A tryptophan, followed along its strand by an arginine and a glutamate, is the landmark of this site on an archaeal B3/B4 tRNA-binding domain-containing protein. Around it, helices and loops mix leucines with charged side chains. The binder is a nanobody. The structures and all effects on binding described here come from computer prediction, and none from an experiment.

Target sequence: MQFVIDNSILAKFPEVKIGVLVAKNIDNSGSDAKLTSELRSVEEDVRSKLDVQTLVDNSKISDWRKAYSAFGSKPKTYKNSVEALIRRVLKGDELPDINKIVNIYNLISLKHILPAGGDDIDKVDGDVTLTIAKGGENFTLLGSLQEEVADEGEVIYQDNKEVLCRRWNWRECDKTKMTVETKNVCIVLEALESTTKEELSVALEELKEKVETFCKGETETFFLDKEKNKINF

Starting nanobody: QLQLVESGGGLVQAGGSLRLSCTASGSTDNMGWFRQGPGKEREFVASILSDDGRTYYVDSVKGRFTISRDNAKNTLYLQMNSLKSEDTAVYYCAAAVRYPGYATIHWGKGTRVTVSS

In silico complex, binder last:
């Protein structure tokens, strides 16, 4: 399986950096009270350090809002994944106990202010490509009863058959969702100009350590940018 | 837990109109209406996306039903015009609550619509 950043993305967003964790033979069953406690602690830290009134001025959040505008998605209408997550926490929400992998990457997302997400790689058809949509590509939204299509010019993740995520990290598909039966995953952390490679590497290593602690399995990390735009795993 | 409360159902003659309402106890993402007729399975009627307001309808109601949403009141509406006896059903409000990597669908208890000939 390849993971590819298409050259069209690198031309438009030359500062993009993606940390990738591949984890195989994990145990994603059940829940873990220690993981839940860590998530609650990170949510408390977010509430103490960030303010909904000034959130858009945070350099990492501002990076994603500018990127969304650059590919034609108004940031007032379409929230990138980490901005959406932080806004829920600042409203007083606690993230639900979903499953261990999802809880882990949402914990990392909140802690480091980085979009995080991933796919059950047993459900991916061929390769994963980050690219610009031509318009009309099929997408089935997670938890949705009807199909959608990608709009021309939006940034998408797609496999060989359909869209896996619309508007970069805005909405994930149903096909590759993480479940308690999930064994093999690819998780990404996404960074733009305000996040250094060193910062991203720290977050990626913490993601790896939490997956190993709570889910076990065999893990491998990769780094993609304009100098290395594809990996095999 | 998110609660959804429907209202506006009742008895109406064919050709008549009704307006259904659904109030959510908290923030939601996409919302929609489903219905279950006598002896039938629950079927999709209409939905509206939270982000850009796009609407979707089952073919049998296009041009007759209009879905809309008042975000300030957390309220979803279904304006039903030119009602037919085939529209007789219990109408259920549905709402998605989404997080990265996860979504749940929440259901109301339903409101009954009866269309008499």
């Amino acid at each position: 399986m390849q993971f590819v950043i298409d050259n069209s993305i690198l031309a438009k967003f030359p500062e993009v950096k993606i940390g990738v964790l591949v984890a195989k033979n994990i145990d994603n069953s059940g829940s873990d009270a220690k993981l839940t406690s860590e998530l609650r602690s990170v949510e408390e830290d977010v509430r103490s350090k960030l303010d909904v009134q000034t959130l858009v001025d945070n350099s990492k959040i501002s990076d994603w809002r500018k990127a969304y505008s650059a590919f034609g998605s108004k940031p007032k209408t379409y929230k990138n994944s980490v901005e959406a997550l932080i806004r829920r926490v600042l409203k007083g929400d606690e993230l639900p106990d979903i499953n261990k992998i999802v809880n882990i990457y949402n914990l990392i997302s909140l802690k480091h202010i980085l979009p995080a997400g991933g796919d059950d790689i047993d459900k991916v058809d061929g390769d994963v490509t980050l690219t610009i949509a031509k318009g009309g590509e099929n997408f089935t939204l997670l938890g949705s009863l009807q199909e959608e299509v990608a709009d021309e010019g939006e940034v998408i993740y797609q496999d060989n058959k359909e869209v896996l995520c619309r508007r970069w990290n805005w909405r994930e598909c149903d096909k590759t969702k993480m479940t308690v039966e999930t064994k093999n995953v690819c998780i990404v952390l996404e960074a733009l100009e305000s996040t250094t490679k060193e910062e991203l590497s720290v977050a990626l290593e913490e993601l790896k350590e939490k997956v190993e602690t709570f889910c076990k399995g065999e893990t491998e990390t990769f780094f993609l940018d304009k100098e290395k735009n594809k990996i095999n795993f | 837990q998110l609660q959804l409360v429907e209202s506006g159902g009742g008895l109406v003659q064919a050709g008549g109109s009704l307006r259904l309402s659904c109030t959510a106890s908290g923030s939601t993402d996409n919302m929609g209406w489903f219905r279950q007729g006598p002896g039938k399975e629950r079927e999709f009627v209409a939905s509206i996306l939270s982000d850009d307001g796009r609407t979707y309808y089952v073919d049998s109601v296009k041009g007759r039903f209009t879905i809309s949403r008042d975000n300030a009141k957390n309220t979803l509406y279904l304006q039903m015009n030119s009602l037919k006896s085939e529209d007789t059903a219990v109408y259920y409000c549905a709402a998605a609550v989404r997080y990265p990597g996860y979504a749940t669908i929440h259901w109301g208890k339903g409101t009954r619509v009866t269309v008499s000939s």

Residues are numbered sequentially along each chain, without an antibody scheme. Each mutant is built from, and compared with, the parent sequence, meaning the best design so far.

The binder's Asp52 lies against Tyr78 in a target loop and hydrogen bonds to it. What happens when D52W puts a large aromatic ring there?

Result: Predicted binding is about the same, and the parent sequence stays. Trp52 gives up the target's Tyr78 and rests on neighbouring Thr77, so the old contacts appear dispensable or replaceable.

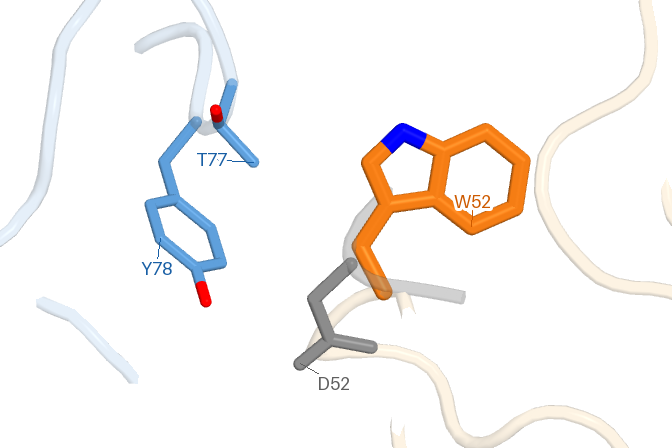
D52W beside target Thr77 and Tyr78, with the old side chain in gray, the new one in orange and target residues in blue. In every panel, a dashed line is a polar contact in that particular model; some don't hold up in repeat predictions, and the text doesn't count them.

Tyr56 of the binder only grazes the target's Gln146 and Glu148. How does removing its ring with Y56A affect the design?

Result: Predicted affinity hardly moves, and the mutation is not kept. Ala56 contacts target Gln146, while binder Asp51 slips off target Tyr78. The ring probably contributes little in this parent sequence.

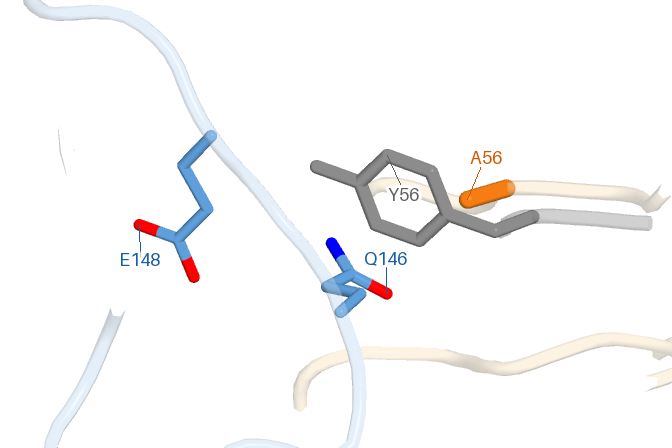
Y56A near target Gln146 and Glu148.

The binder's Pro100 meets two helical target residues, touching Leu85 and making a backbone hydrogen bond to Asn106. What does P100F do?

Result: Predicted binding is far weaker, so the proline stays. The nanobody cannot be placed reliably, leaving no contacts to interpret. A bulky, rigid ring may fit this space poorly.

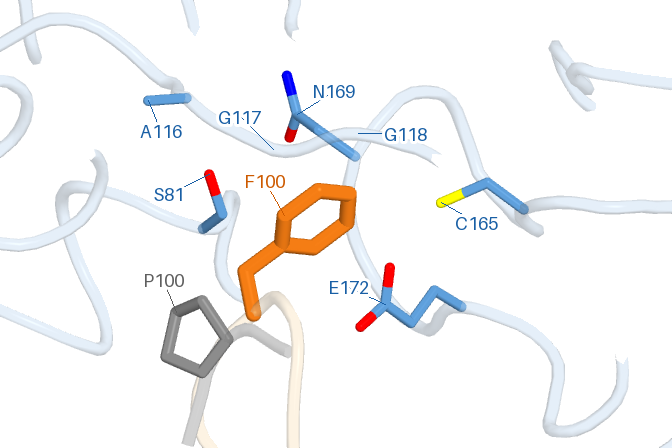
P100F among target Ser81, Ala116, Gly117, Asn169 and Glu172.

How does P100A fare, with a small side chain replacing the same proline beside target Leu85 and Asn106?

Result: Predicted affinity decreases sharply, no dependable pose emerges, and the mutant is dropped. Excess bulk cannot explain this one. Alanine may surrender proline's backbone restraint while offering nothing in return.

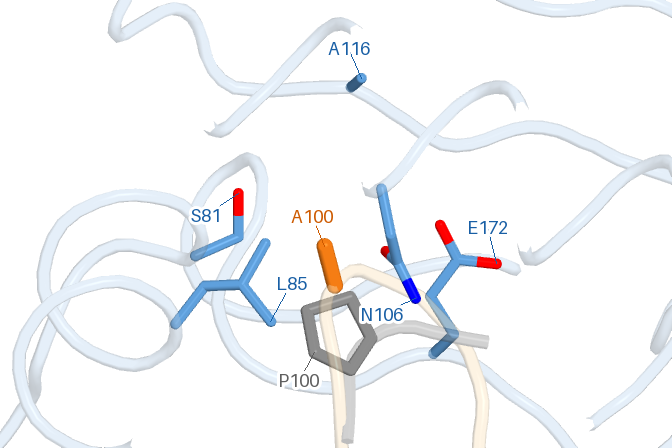
P100A with target Ser81, Leu85, Asn106, Ala116 and Glu172.

Binder Asp51 touches the target's Tyr78 and Trp170, hydrogen bonds to that tryptophan and forms a salt bridge with Arg171. What follows from D51N, which keeps the shape and removes the charge?

Result: Predicted binding is essentially unchanged, and Asp51 is retained. Asn51 still touches both rings, but hydrogen bonds to Tyr78 instead and has no salt bridge. Target Arg88 also trades its salt bridge with binder Asp29 for a hydrogen bond with binder Tyr99. The gains and losses may roughly cancel.

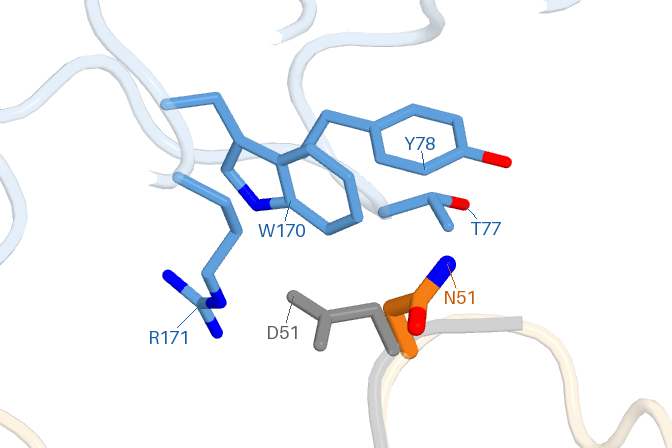
D51N with target Thr77, Tyr78, Trp170 and Arg171.

On the binder, Ser27 brushes target Lys91, Ala103 rests on target Leu142, and Arg54 pairs with target Asp151 while lying near the target's Arg166 and Arg167. What is the effect of S27W+R54D+A103S?

Result: The combination is predicted to impair binding and is set aside. Trp27 contacts target Arg88, and Ser103 adds a hydrogen bond to the Leu142 backbone, but the Asp151 salt bridge disappears. Binder Asp29 also loses its bridge to Arg88, and binder Asp51 its hydrogen bond to Trp170. An acid facing Asp151 is a plausible liability, though no single mutation can be blamed.

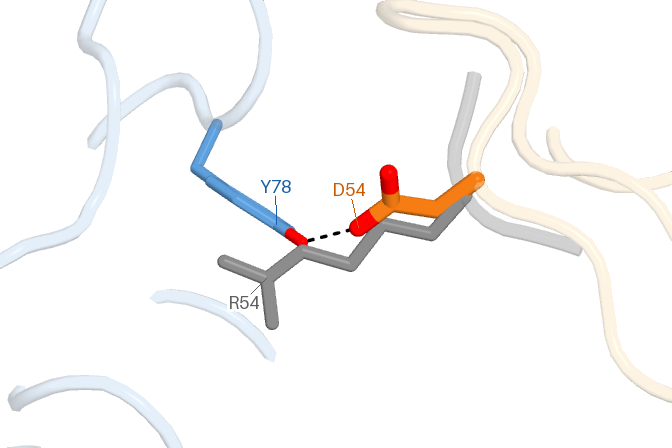
R54D near target Tyr78, with the old binder laid onto the new pose.

The binder's Asp29 and Arg54 form salt bridges with target Arg88 and Asp151, and its Gly101 backbone hydrogen bonds to target Glu172. Where does D29E+R54Y+G101W lead?

Result: Predicted binding is much weaker, and the parent sequence stands. The pose is too uncertain to read. Tryptophan could crowd a spot that suits glycine, but disturbed salt bridges could matter too.

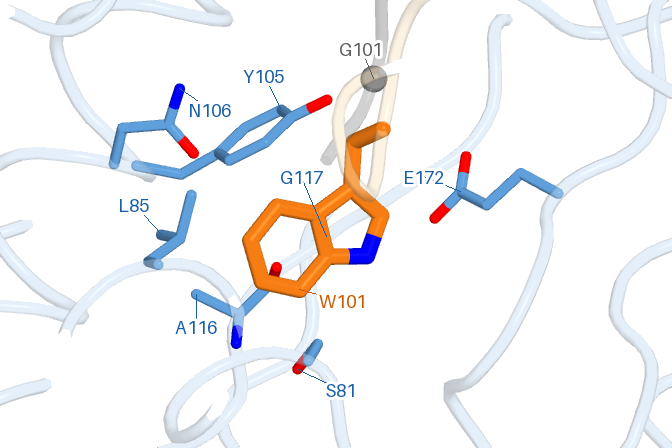
G101W among target Ser81, Leu85, Tyr105, Asn106 and Glu172.

Binder Asn30 scarcely reaches Leu141 in a target loop. What comes of lengthening it by one carbon with N30Q?

Result: Predicted affinity increases, and this mutant becomes the parent sequence. Gln30 lies against target Leu145 and hydrogen bonds to Gln146, while binder Tyr56 settles onto target Glu148. The extra length probably brings the amide within reach of a partner.

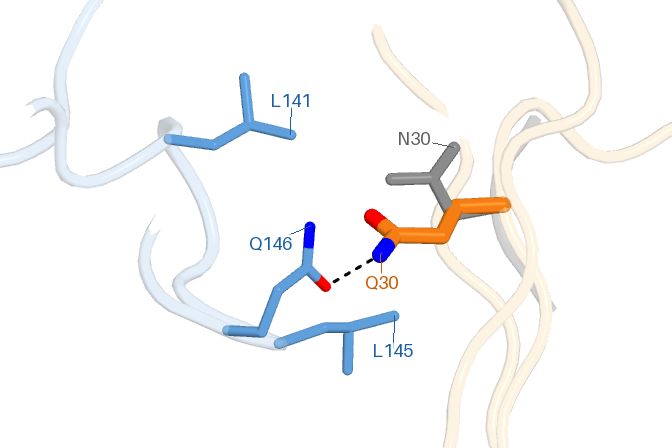
N30Q beside target Leu141, Leu145 and Gln146.

Binder Tyr99 sits against target Arg88, Leu95 and Pro96, and binder Tyr102 against Pro96 and Ile98. The binder's Leu49 just skims target Gln146 and Glu148. How does L49I+Y99N+Y102G compare?

Result: It is predicted to impair binding severely and is discarded, with no trustworthy placement of the nanobody. Removing both rings likely uncovers a largely hydrophobic patch, although the three mutations are not tested separately.

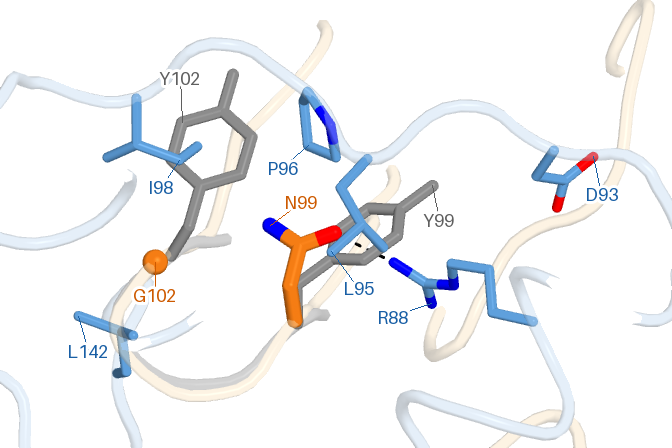
Y99N and Y102G with target Arg88, Leu95, Pro96 and Ile98.

The binder's Gln30 touches target Leu145 and hydrogen bonds to Gln146. What if Q30M supplies a nonpolar chain of similar length?

Result: Predicted binding is weaker, so glutamine remains. Met30 contacts target Ser144 instead of either former partner, and binder Ile105 loses touch with Leu145. The amide may be what anchors this side chain.

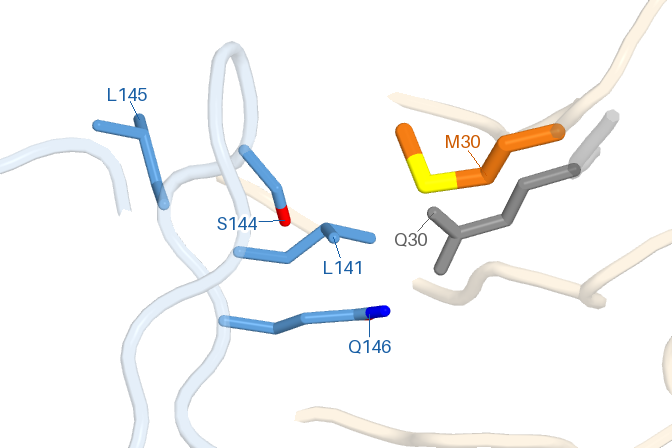
Q30M near target Leu141, Ser144, Leu145 and Gln146.

What happens when Y99R alone replaces the binder ring that lies on target Arg88, Leu95 and Pro96?

Result: There is a large decrease in predicted affinity, and Tyr99 is kept. Without a reliable pose the cause is uncertain, but arginine would bring positive charge toward Arg88 and take away an aromatic surface.

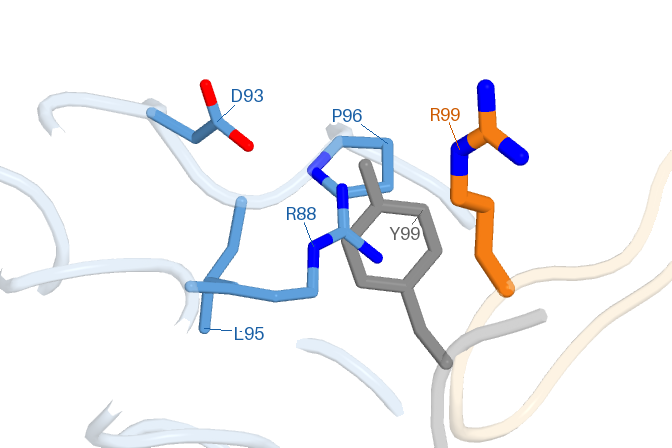
Y99R with target Arg88, Asp93, Leu95 and Pro96.

Binder Gln30 meets both a hydrophobic target residue, Leu145, and a polar one, Gln146. How does the branched hydrocarbon of Q30I fare between them?

Result: The mutation is predicted to impair binding and is not adopted. Ile30 keeps the Leu145 contact but cannot make the side-chain hydrogen bond. Binder Asp29 loses a salt bridge it has with target Arg171 in the parent sequence, and binder Asp51 no longer packs against Trp170. Hydrophobic contact alone seems insufficient here.

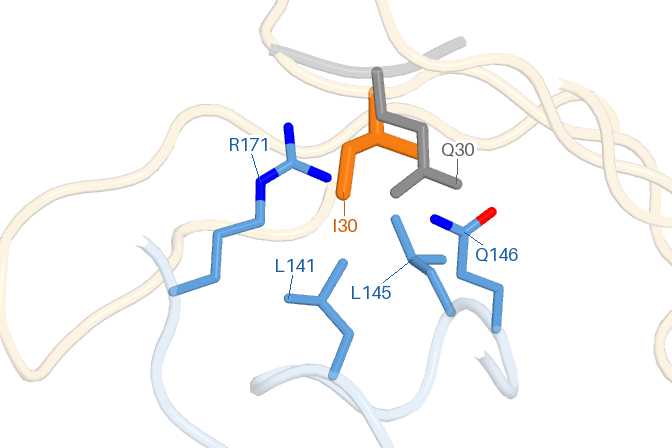
Q30I beside target Leu141, Leu145, Gln146 and Arg171.

The binder's Leu49 hardly meets target Gln146 and Glu148, its Arg54 pairs with target Asp151, and its Tyr102 covers target Pro96 and Ile98. What does L49Y+R54K+Y102D bring?

Result: Predicted binding is stronger, and all three mutations enter the parent sequence. Tyr49 lies against target Leu141 and Arg171 and hydrogen bonds to Glu148. Lys54 keeps the Asp151 bridge without sitting close to target Arg166 and Arg167, while Asp102 retains only Ile98. Binder Arg98 gains a hydrogen bond to the backbone of target Gly143, though Asp29's bridge to Arg171 and Asp51's packing against Trp170 are lost.

The new tyrosine contacts and reduced repulsion are both plausible causes, but the credit belongs to the set. The ring at binder position 102 is evidently not required in this combination.

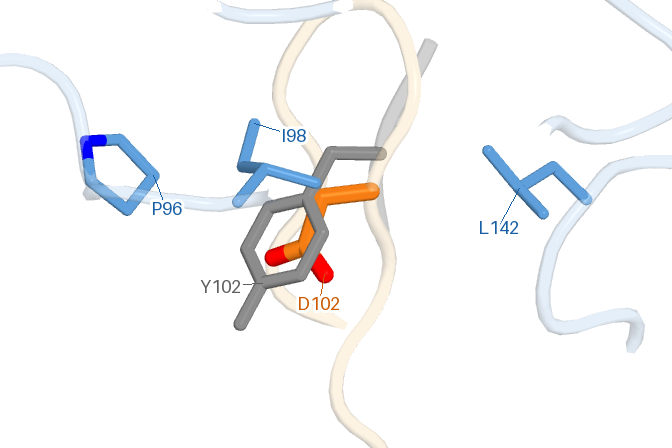
Y102D near target Pro96, Ile98 and Leu142.

Binder Gln30 still contacts target Leu145 and Gln146. What is the effect of Q30E, nearly identical in shape but negatively charged?

Result: Predicted affinity decreases, and Gln30 stays. Glu30 shows the same packing and hydrogen bond, so the contacts do not explain the difference. Partly burying a charge may carry a cost.

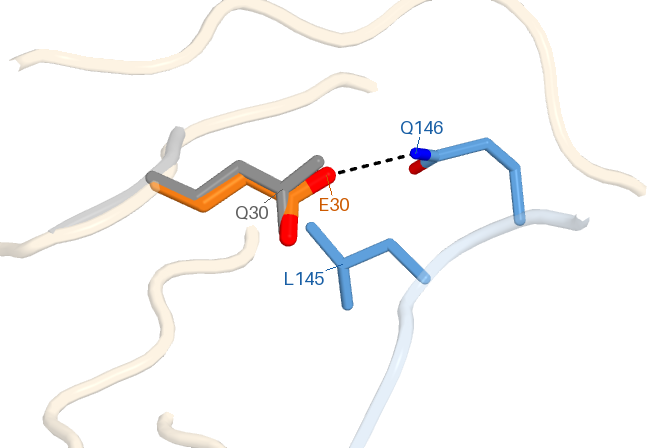
Q30E with target Leu145 and Gln146.

In the current parent sequence, Pro100 rests on target Leu85. How does the design respond to the long, positively charged side chain of P100K?

Result: The mutation is predicted to improve binding and is carried forward. Lys100 leaves Leu85, lies along target Ser81, Tyr105, Asn106 and Glu172, and makes a backbone hydrogen bond to Asn106. A slender, flexible chain may reach surfaces that alanine cannot, by a path too awkward for phenylalanine. Its charge may also suit Glu172, although no salt bridge is modelled.

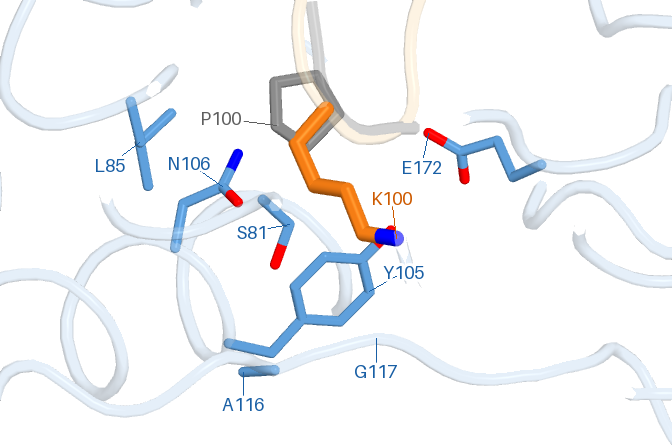
P100K among target Ser81, Leu85, Tyr105, Asn106 and Glu172.

The best design overall is N30Q+L49Y+R54K+P100K+Y102D. Its predicted binding is far stronger than that of the starting nanobody, and its interface is modelled with confidence.

Final nanobody: QLQLVESGGGLVQAGGSLRLSCTASGSTDQMGWFRQGPGKEREFVASIYSDDGKTYYVDSVKGRFTISRDNAKNTLYLQMNSLKSEDTAVYYCAAAVRYKGDATIHWGKGTRVTVSS

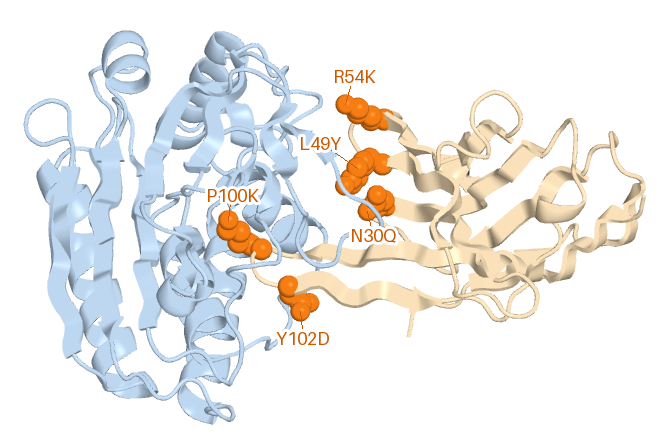
The whole final complex, with the target in pale blue, the binder in pale orange and side chains that differ from the start as orange spheres.

Against this target, the predictions favor tyrosine at binder position 99, over target Arg88, Leu95 and Pro96, followed by a long, flexible lysine at 100 reaching Tyr105, Asn106 and Glu172. Along the target stretch from Leu141 to Glu148, they favor side chains that both pack and hydrogen bond: neutral glutamine at binder position 30 and, as part of a set, tyrosine at 49. That set also keeps a positive charge at 54, opposite target Asp151. The binder's Arg98 and Gly101 supply backbone-mediated hydrogen bonds, though neither is tested alone.

Binder positions 51, 52 and 56 each tolerate the one substitution tried. The predictions argue against methionine, isoleucine or glutamate at 30, arginine at 99, and alanine or phenylalanine at 100. With less certainty, since they appear only in combinations, an acid at 54, asparagine at 99 and a bulky ring at 101 are also disfavored.